Student: The target is a DUF669 domain-containing protein from unclassified Caudoviricetes, possibly just one domain of it.

Target sequence: MSFFNLSEGQLDTQKEFDMGGGDLEPIPNNTQVIAYIEDSKWDEHNGERFIKNKWTVIDGEYTNRVIFQKIKVEEADAKKKDKALRMLAAIDNNCGGKLQQLGVEPDDMQLNINLTNKPMTLLLKVWSIKDEETGEIKKGNWIGAVGPAGKAKEAPAQQQAPQTGGGLGF

Starting nanobody, numbered sequentially along the chain: QVQLQESGGGLVQAGGSLRLSCAASGTISDFVRLGWYRQAPGKERELVAGIFEGDYISYADSVKSRFTISRDNAKNTVYLQMNSLKPEDTAVYYCAAYTALLGGQEYWGQGTQVTVSS

Modelled complex:
């Protein structure tokens, strides 16, 4: 099984909000996109550490869209912590599995070396929050599942592979 | 240290074609991301076309079927063939490359201007 069966256990996802990214309308609920992690690091809010990923969409209608993800691996609720660790493991599985092989907590360098620049398929969900003070409804995306990028998009005019005689055109 | 140098930009009429080249001073087969980006005046830099790890090739929707990215590992060169150019393609085009060596290194070219007149 492919994208939505990344493990045999519960395929739960960590729902988390990131209020960055400006006023863009969210990508519609249940949209699949191809994206890669542009940056991965530890971050902190209210004394709680989490892994923050910056995803950049690289294909289709939403190319260049940025989605931020918080993975709360230090969540006090054991069920939520497990879901966060499963999400991180699903990402790692699509990046060669190197974080799970470390045996220790990764630092920012290990996160970047092992997780960035590797295309993956994301199942995007929409979140919506009403600001109690202003009544404003804020919306964004969260990542419901991660899977393989699938087959690379075929470049229809990639006939240059045998065209080595064109020189270095610079 | 890797240096990237773009060439092939210029002025072209709408409907025309250009081929951009990006010559690298190092071996491009070692990069995990190779791409062409563009920035029009007043806009953010955007990915136009990329070659990612696993030979995954992607295109922004606005250029799909008109632009083709390719590489020649023997010549350490990345190409962007641009056909059916539109005035909206006017921008500075940048070549970029990323390697995982030394904890991650990102390299950018100086940019080449592409201007499409109507």
């Amino acid at each position: 099984m492919s994208f939505f069966n990344l493990s045999e256990g519960q395929l739960d996802t960590q729902k988390e909000f990131d209020m960055g990214g400006g006023d863009l309308e969210p990508i519609p609920n249940n949209t699949q996109v191809i994206a890669y992690i542009e940056d991965s690091k530890w971050d902190e809010h209210n004394g709680e550490r989490f892994i923050k990923n910056k995803w950049t969409v690289i294909d289709g209608e939403y190319t260049n869209r940025v989605i931020f993800q918080k993975i709360k691996v230090e969540e006090a609720d054991a069920k939520k912590k497990d879901k966060a660790l499963r999400m991180l493991a699903a990402i790692d599985n699509n990046c060669g599995g190197k974080l799970q092989q470390l045996g220790v907590e990764p630092d920012d360098m290990q996160l970047n070396i092992n997780l960035t620049n590797k295309p993956m398929t994301l199942l995007l969900k929409v979140w919506s929050i009403k600001d109690e003070e202003t009544g404003e409804i804020k919306k964004g995306n969260w990542i419901g599942a991660v899977g393989p990028a699938g087959k690379a998009k075929e470049a229809p005019a990639q006939q240059q592979a045998p065209q080595t005689g064109g020189g270095l055109g610079f | 240290q890797v240096q990237l140098q773009e060439s092939g930009g210029g002025l072209v009429q709408a409907g025309g074609s250009l081929r951009l080249s990006c010559a690298a001073s190092g071996t491009i087969s070692d990069f995990v991301r190779l791409g062409w980006y563009r920035q029009a005046p007043g806009k953010e830099r955007e990915l136009v076309a990329g070659i990612f790890e696993g030979d995954y090739i992607s295109y922004a929707d606005s250029v799909k079927s008109r632009f083709t990215i390719s590489r020649d590992n023997a010549k350490n060169t990345v190409y962007l063939q641009m056909n059916s150019l539109k005035p909206e393609d006017t921008a500075v085009y940048y070549c970029a490359a990323y390697t995982a060596l030394l904890g991650g290194q990102e390299y950018w070219g100086q940019g080449t201007q592409v201007t499409v007149s109507s």

Tutor: Every structure and binding effect here is a computed prediction, not a measurement.

Student: The first mutant has F52→G and E53→P in CDR2. F52 rests against the target's Y36, I58 and P119, and E53 forms a salt bridge with its K118. What happens?

Tutor: The pair is predicted to be severely damaging, and no reliable binding pose emerges. Losing both an aromatic ring and a charge could explain it, as could proline's constraint on the loop.

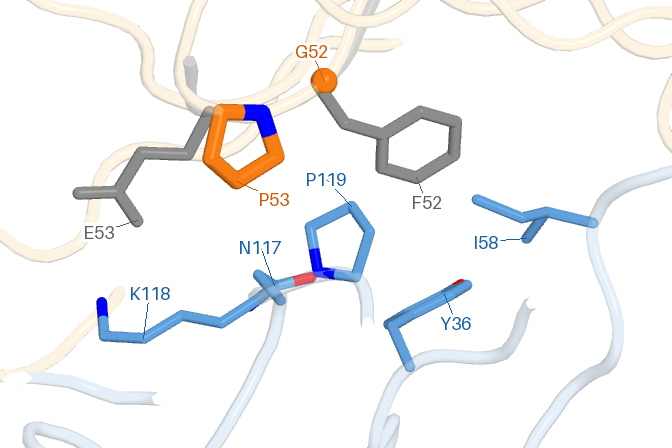
F52→G and E53→P overlaid on the parent's pose near target Y36, I58, K118 and P119, with old side chains gray, new ones orange and target residues blue. Only one of the repeated predictions is pictured each time, with dashes for its possible hydrogen bonds; some don't hold up in repeat predictions, and the text doesn't count them.

Student: What about I57→V with S58→L in CDR2? I57 has no lasting contact, while the binder's S58 lies against the target's I58 and hydrogen-bonds to its backbone.

Tutor: This mutant is also predicted to be severely damaging, with its placement uncertain. Leucine cannot make serine's hydrogen bond and may be too bulky here, though I57→V could contribute.

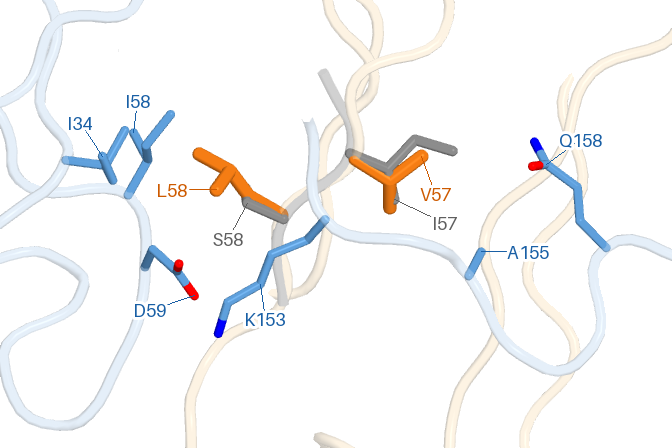
I57→V and S58→L overlaid on the parent's pose beside target I34, I58 and D59.

Student: And I57→L with G103→S? G103, in CDR3, only grazes the target's I113.

Tutor: These are predicted to be tolerated, with no real change, so the parent stays. The pose shifts, L57 brushes the target's E154, and S103 makes no consistent contact. Both positions seem peripheral in this pose.

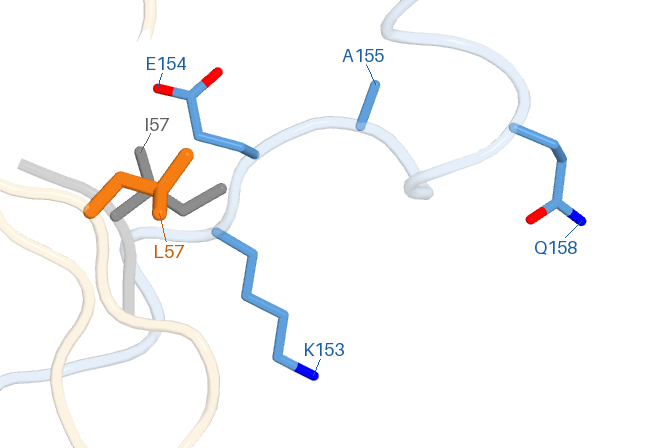
I57→L with target K153, E154, A155 and Q158.

Student: Y98 in CDR3 leans on the target's N117. How does Y98→T fare?

Tutor: It is predicted to be plainly damaging, and the pose becomes unreliable. Threonine keeps a hydroxyl but probably lacks the reach and flat surface that the ring offers N117.

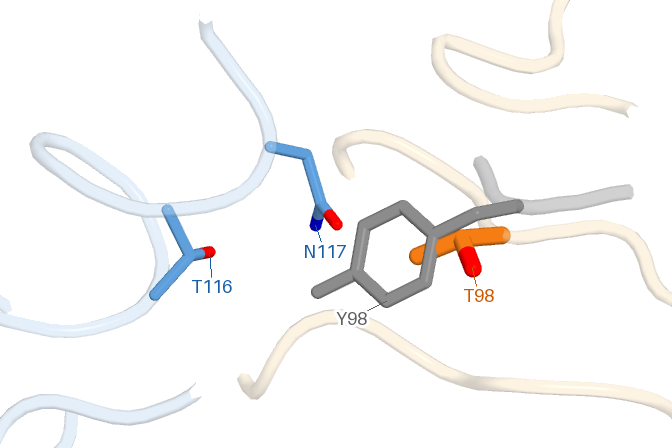
Y98→T near target T116 and N117.

Student: Next is S58→E with Y59→M in CDR2. S58 bonds to the target's I58 backbone, and Y59 lightly touches target I58, D59, G60 and T63.

Tutor: Together they are predicted to be highly damaging, leaving no trustworthy pose. Glutamate would bring bulk and negative charge near the target's D59, but the lost tyrosine may matter too.

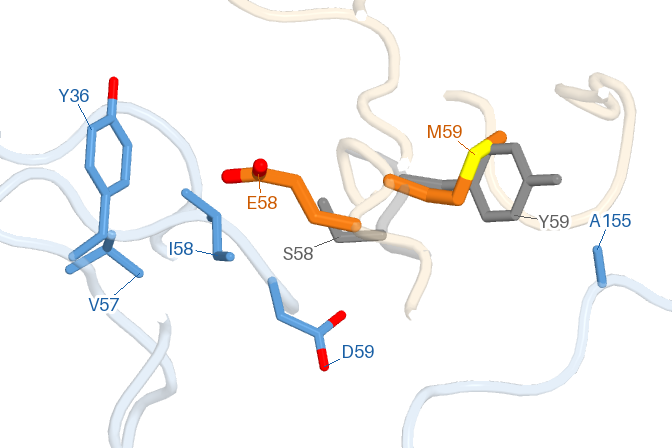
S58→E and Y59→M overlaid on the parent's pose near target Y36, I58 and D59.

Student: What of Y56→D with I57→T? Y56, in CDR2, lies against target I34, I58, P119 and A149 and hydrogen-bonds to D59. I57 has no regular partner.

Tutor: The combination is predicted to be severely damaging, and the model cannot place the binder with confidence. A short, charged aspartate seems a poor match for that largely nonpolar patch, although two residues change at once.

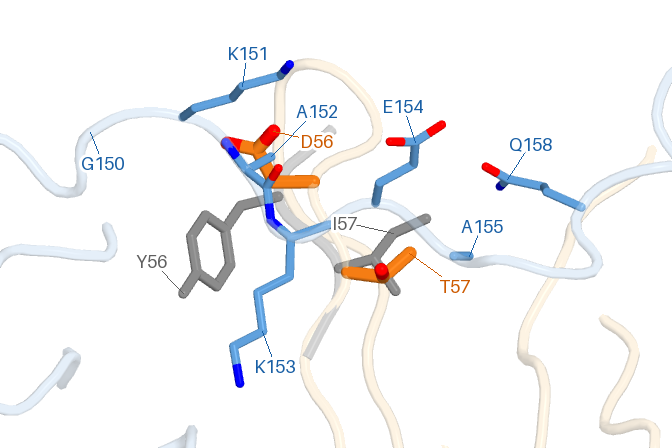
Y56→D and I57→T overlaid on the parent's pose near target A152, K153 and E154.

Student: Does Y56→R alone behave differently, given the same tyrosine contacts?

Tutor: It too is predicted to be severely damaging, with no dependable pose. Arginine could in principle pair with the target's D59, so the result suggests that the ring's fit on the nonpolar patch matters more.

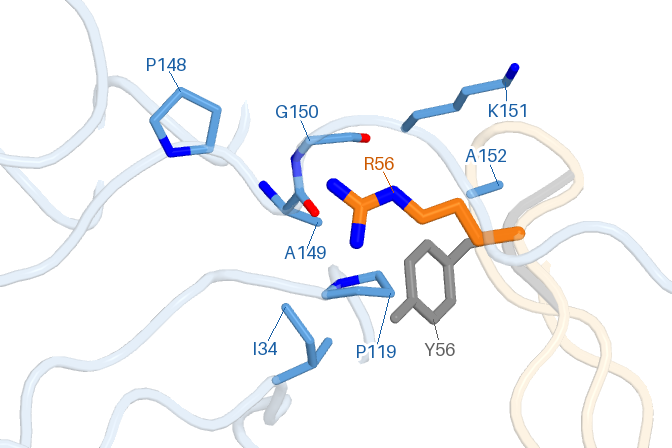
Y56→R overlaid on the parent's pose among target I34, P119 and A149.

Student: Now F52→V with E53→M, replacing the ring on target Y36, I58 and P119 and the salt bridge to K118?

Tutor: That is predicted to be clearly damaging, and the binding geometry is uncertain. Valine is hydrophobic but may be too small to span those residues. Methionine also gives up the charge, so the causes cannot be separated.

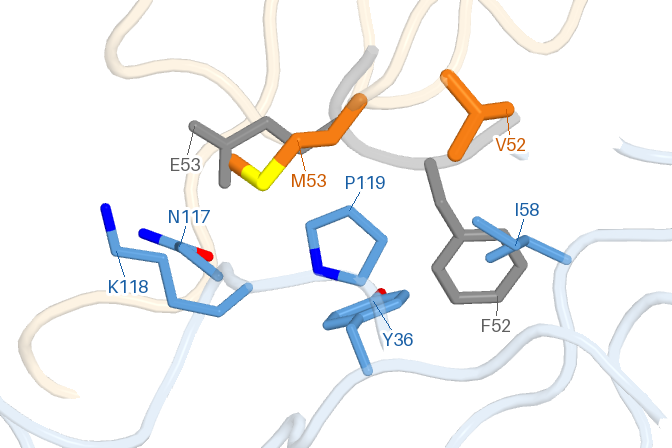
F52→V and E53→M beside target Y36, I58, K118 and P119.

Student: Suppose F52→L comes with S58→V. Both original residues touch the target's I58, and E53 stays in place.

Tutor: This mutant is predicted to be very damaging, again without a credible pose. Leucine may not replace a flat ring, and branched valine may crowd the target's backbone where serine bonds to it.

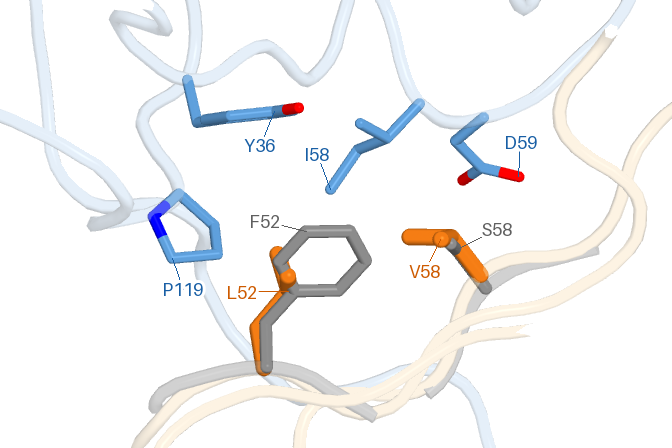
F52→L and S58→V overlaid on the parent's pose near target Y36, I58, D59 and P119.

Student: And S58→V with G103→I, changing that bond to target I58 and the faint contact with I113?

Tutor: They are predicted to be strongly damaging, and no convincing pose is found. Every mutant so far that enlarges binder residue 58 fares badly, which hints at limited room, though each carries a second substitution.

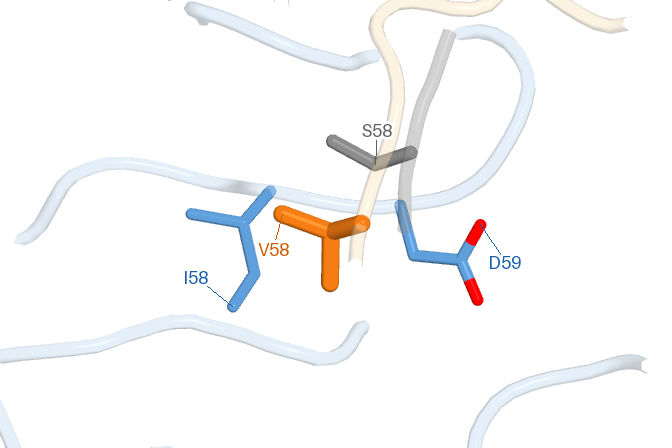
S58→V next to target I58 and D59.

Student: How about I57→L with L101→A in CDR3? Neither original residue keeps a contact with the target.

Tutor: This pair is predicted to be advantageous, and it becomes the parent. The pose shifts and L57 grazes target K153 and E154, while A101 has no stable partner. Such light contacts do not explain the gain. I57→L made no difference alongside G103→S, so L101→A may matter, but neither appears alone.

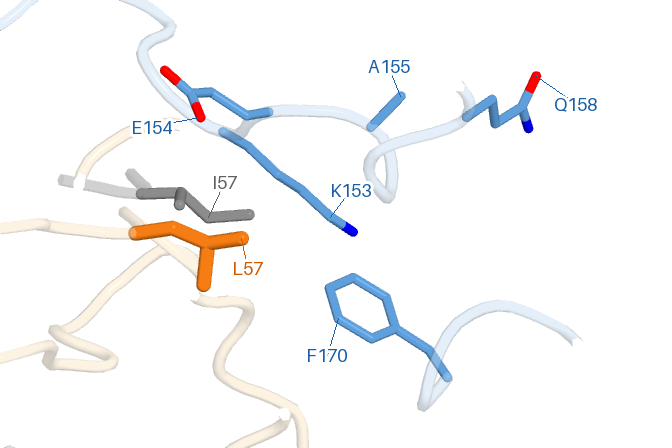
I57→L near target K153, E154 and A155.

Student: On this new parent, A100 in CDR3 only just reaches the target's I113. What does A100→Y do?

Tutor: It is predicted to be advantageous and is carried forward. Y100 sits against target I113 and hydrogen-bonds to K118 and the backbone of T116. Elsewhere, the binder's Y98 and G103 backbone gain hydrogen bonds to target N112, and Y59 meets target P156. Tyrosine probably fills unused space, with a ring for the nonpolar surface and a hydroxyl for polar partners.

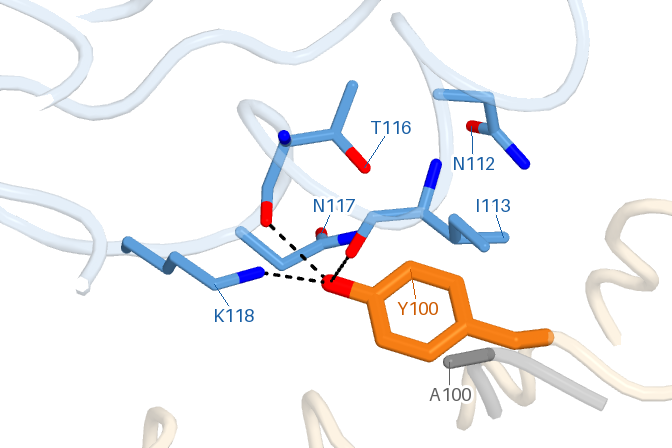
A100→Y with target N112, I113, T116 and K118.

Student: V32 in CDR1 presses against the target's N117. What comes of V32→S?

Tutor: This is predicted to be severely damaging, even though S32 hydrogen-bonds to N117. The new bond may not repay the loss of nonpolar contact and the cost of stripping water from a hydroxyl.

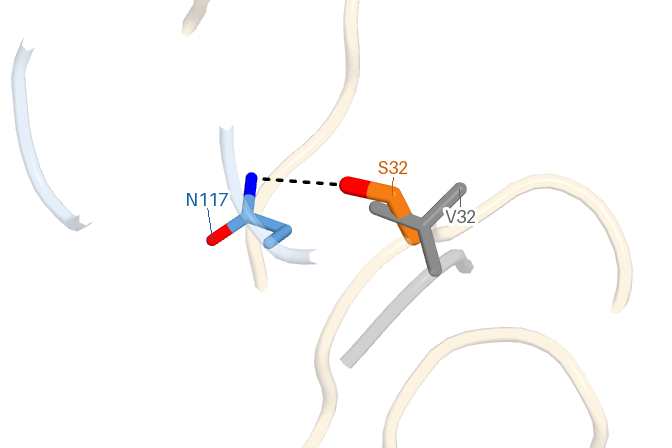
V32→S beside target N117.

Student: Then there is Y56→Q with Y59→N. In the current parent, Y56 rests on the target's P119 and Y59 on its P156.

Tutor: The two are predicted to be heavily damaging, with the pose left in doubt. Aromatic rings stack well on proline, and smaller polar amides probably cannot supply that surface.

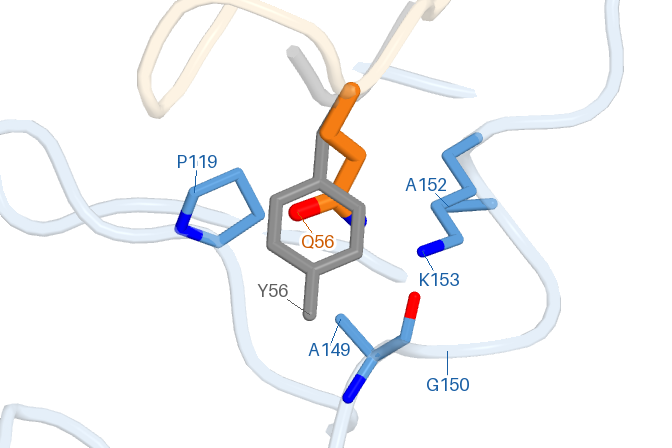
Y56→Q overlaid on the parent's pose near target P119, A149 and A152.

Student: What about Y56→R on this parent, where the tyrosine's main partner is target P119?

Tutor: Once more it is predicted to be severely damaging, and no firm pose results. The need for the ring seems to persist despite the substitutions adopted since.

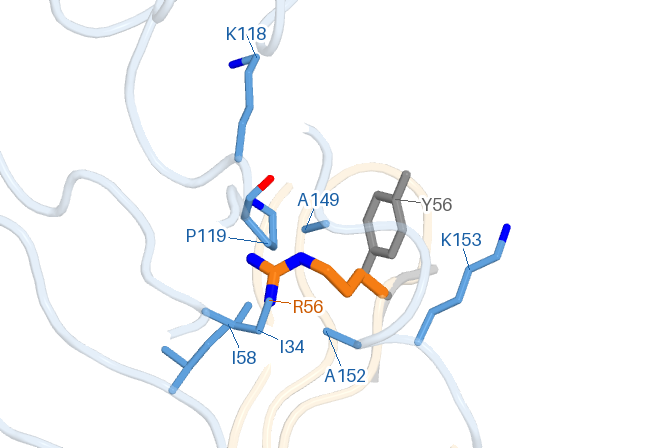
Y56→R overlaid on the parent's pose beside target I34, I58, P119 and A149.

Student: Consider E53→Q with S58→G. E53 lies along the target's K118 and forms the salt bridge, and S58 still touches and bonds to target I58.

Tutor: This mutant is predicted to be advantageous and takes over as parent. Q53 stays against K118 without the salt bridge, and G58 only skims target I58 and D59. The binder's Y59 leaves P156 and gains a backbone hydrogen bond with target D59, while Y56 meets target A149 and framework L47 meets target T63. Glycine may let the two chains settle closer, which would fit the trouble with larger residues there, but neither substitution can take sole credit.

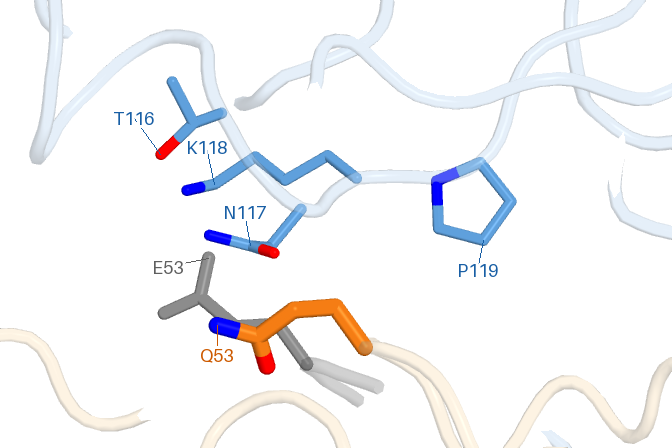
E53→Q beside target N117, K118 and P119.

Student: And D30→S with V32→A in CDR1? D30 makes no sustained contact, and V32 sits on the target's N117.

Tutor: The pair is predicted to be tolerated, essentially level with the parent, which is retained. S30 has no steady partner, and A32 still rests on N117. The pose shifts, adding a backbone-to-backbone hydrogen bond between binder Y59 and target I58. Set beside V32→S, this suggests that nonpolar character matters more than size at 32, though the backgrounds differ.

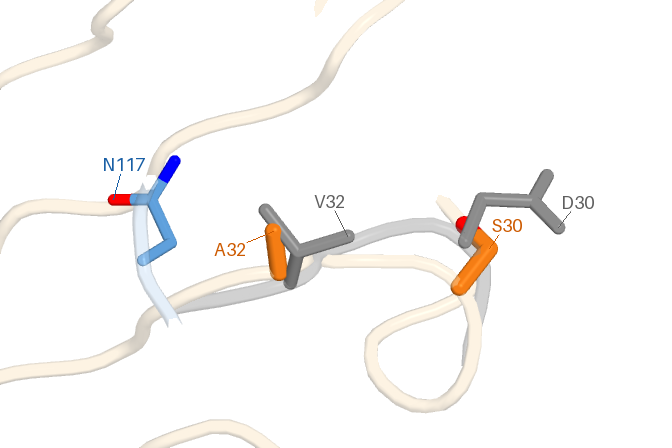
D30→S and V32→A near target N117.

Student: What happens with Y56→T? The tyrosine now lies against target I34, I58, D59 and A149 and hydrogen-bonds to D59.

Tutor: It is predicted to be severely damaging, with no reliable placement. Threonine is probably too short to cover the patch or bring its hydroxyl to D59.

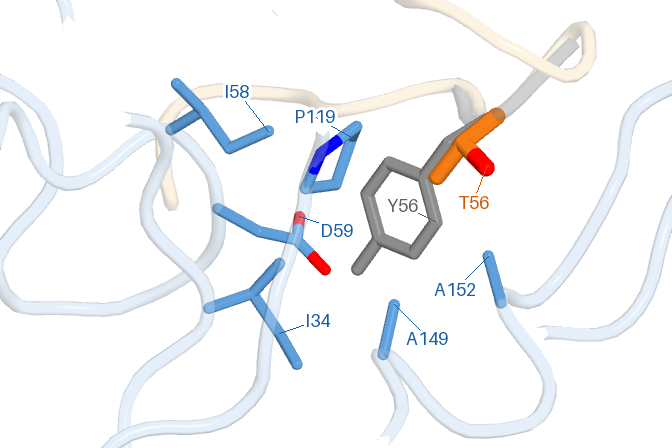
Y56→T overlaid on the parent's pose among target I34, I58, D59 and A149.

Student: Which design is best overall?

Tutor: The one carrying E53→Q, I57→L, S58→G, A100→Y and L101→A. It is predicted to be far better than the starting nanobody, although its modelled interface is only moderately certain.

Its sequence is: QVQLQESGGGLVQAGGSLRLSCAASGTISDFVRLGWYRQAPGKERELVAGIFQGDYLGYADSVKSRFTISRDNAKNTVYLQMNSLKPEDTAVYYCAAYTYALGGQEYWGQGTQVTVSS

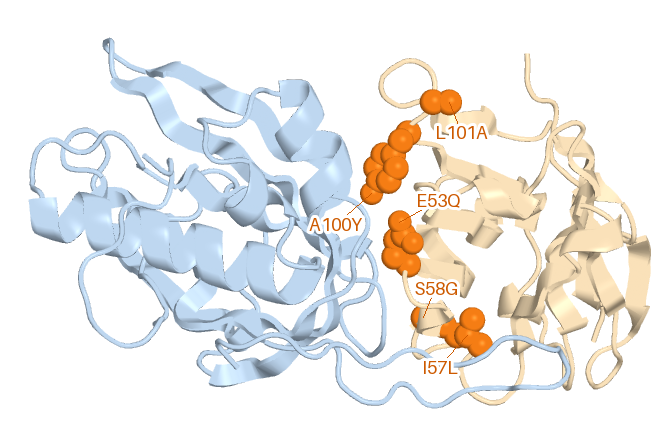
The whole final complex, with the target pale blue, the binder pale orange and side chains that differ from the start as orange spheres.

Student: So what does this target want from a binder?

Tutor: The predictions favor aromatic CDR2 residues over the patch formed by target I34, Y36, I58, P119 and A149. The case is strongest for Y56, which also bonds to target D59 and has no successful replacement. F52 looks important too, though it only changes in pairs.

In CDR3, they favor tyrosines at 98 and 100, combining ring contacts with hydrogen bonds around target N112, I113 and T116 to K118. Binder position 32 appears to need a small nonpolar side chain against target N117, and 58 a very small residue, with glycine in the best design. Neutral glutamine serves at 53, so the salt bridge seems dispensable. The binder's R33 bonds to target Y36 and N117, and its L47, A60 and D61 line the target's I58 to N64 stretch, but these four are untested.

The predictions argue against removing those aromatic rings, enlarging residue 58, or trading nonpolar contact at 32 for a hydrogen bond.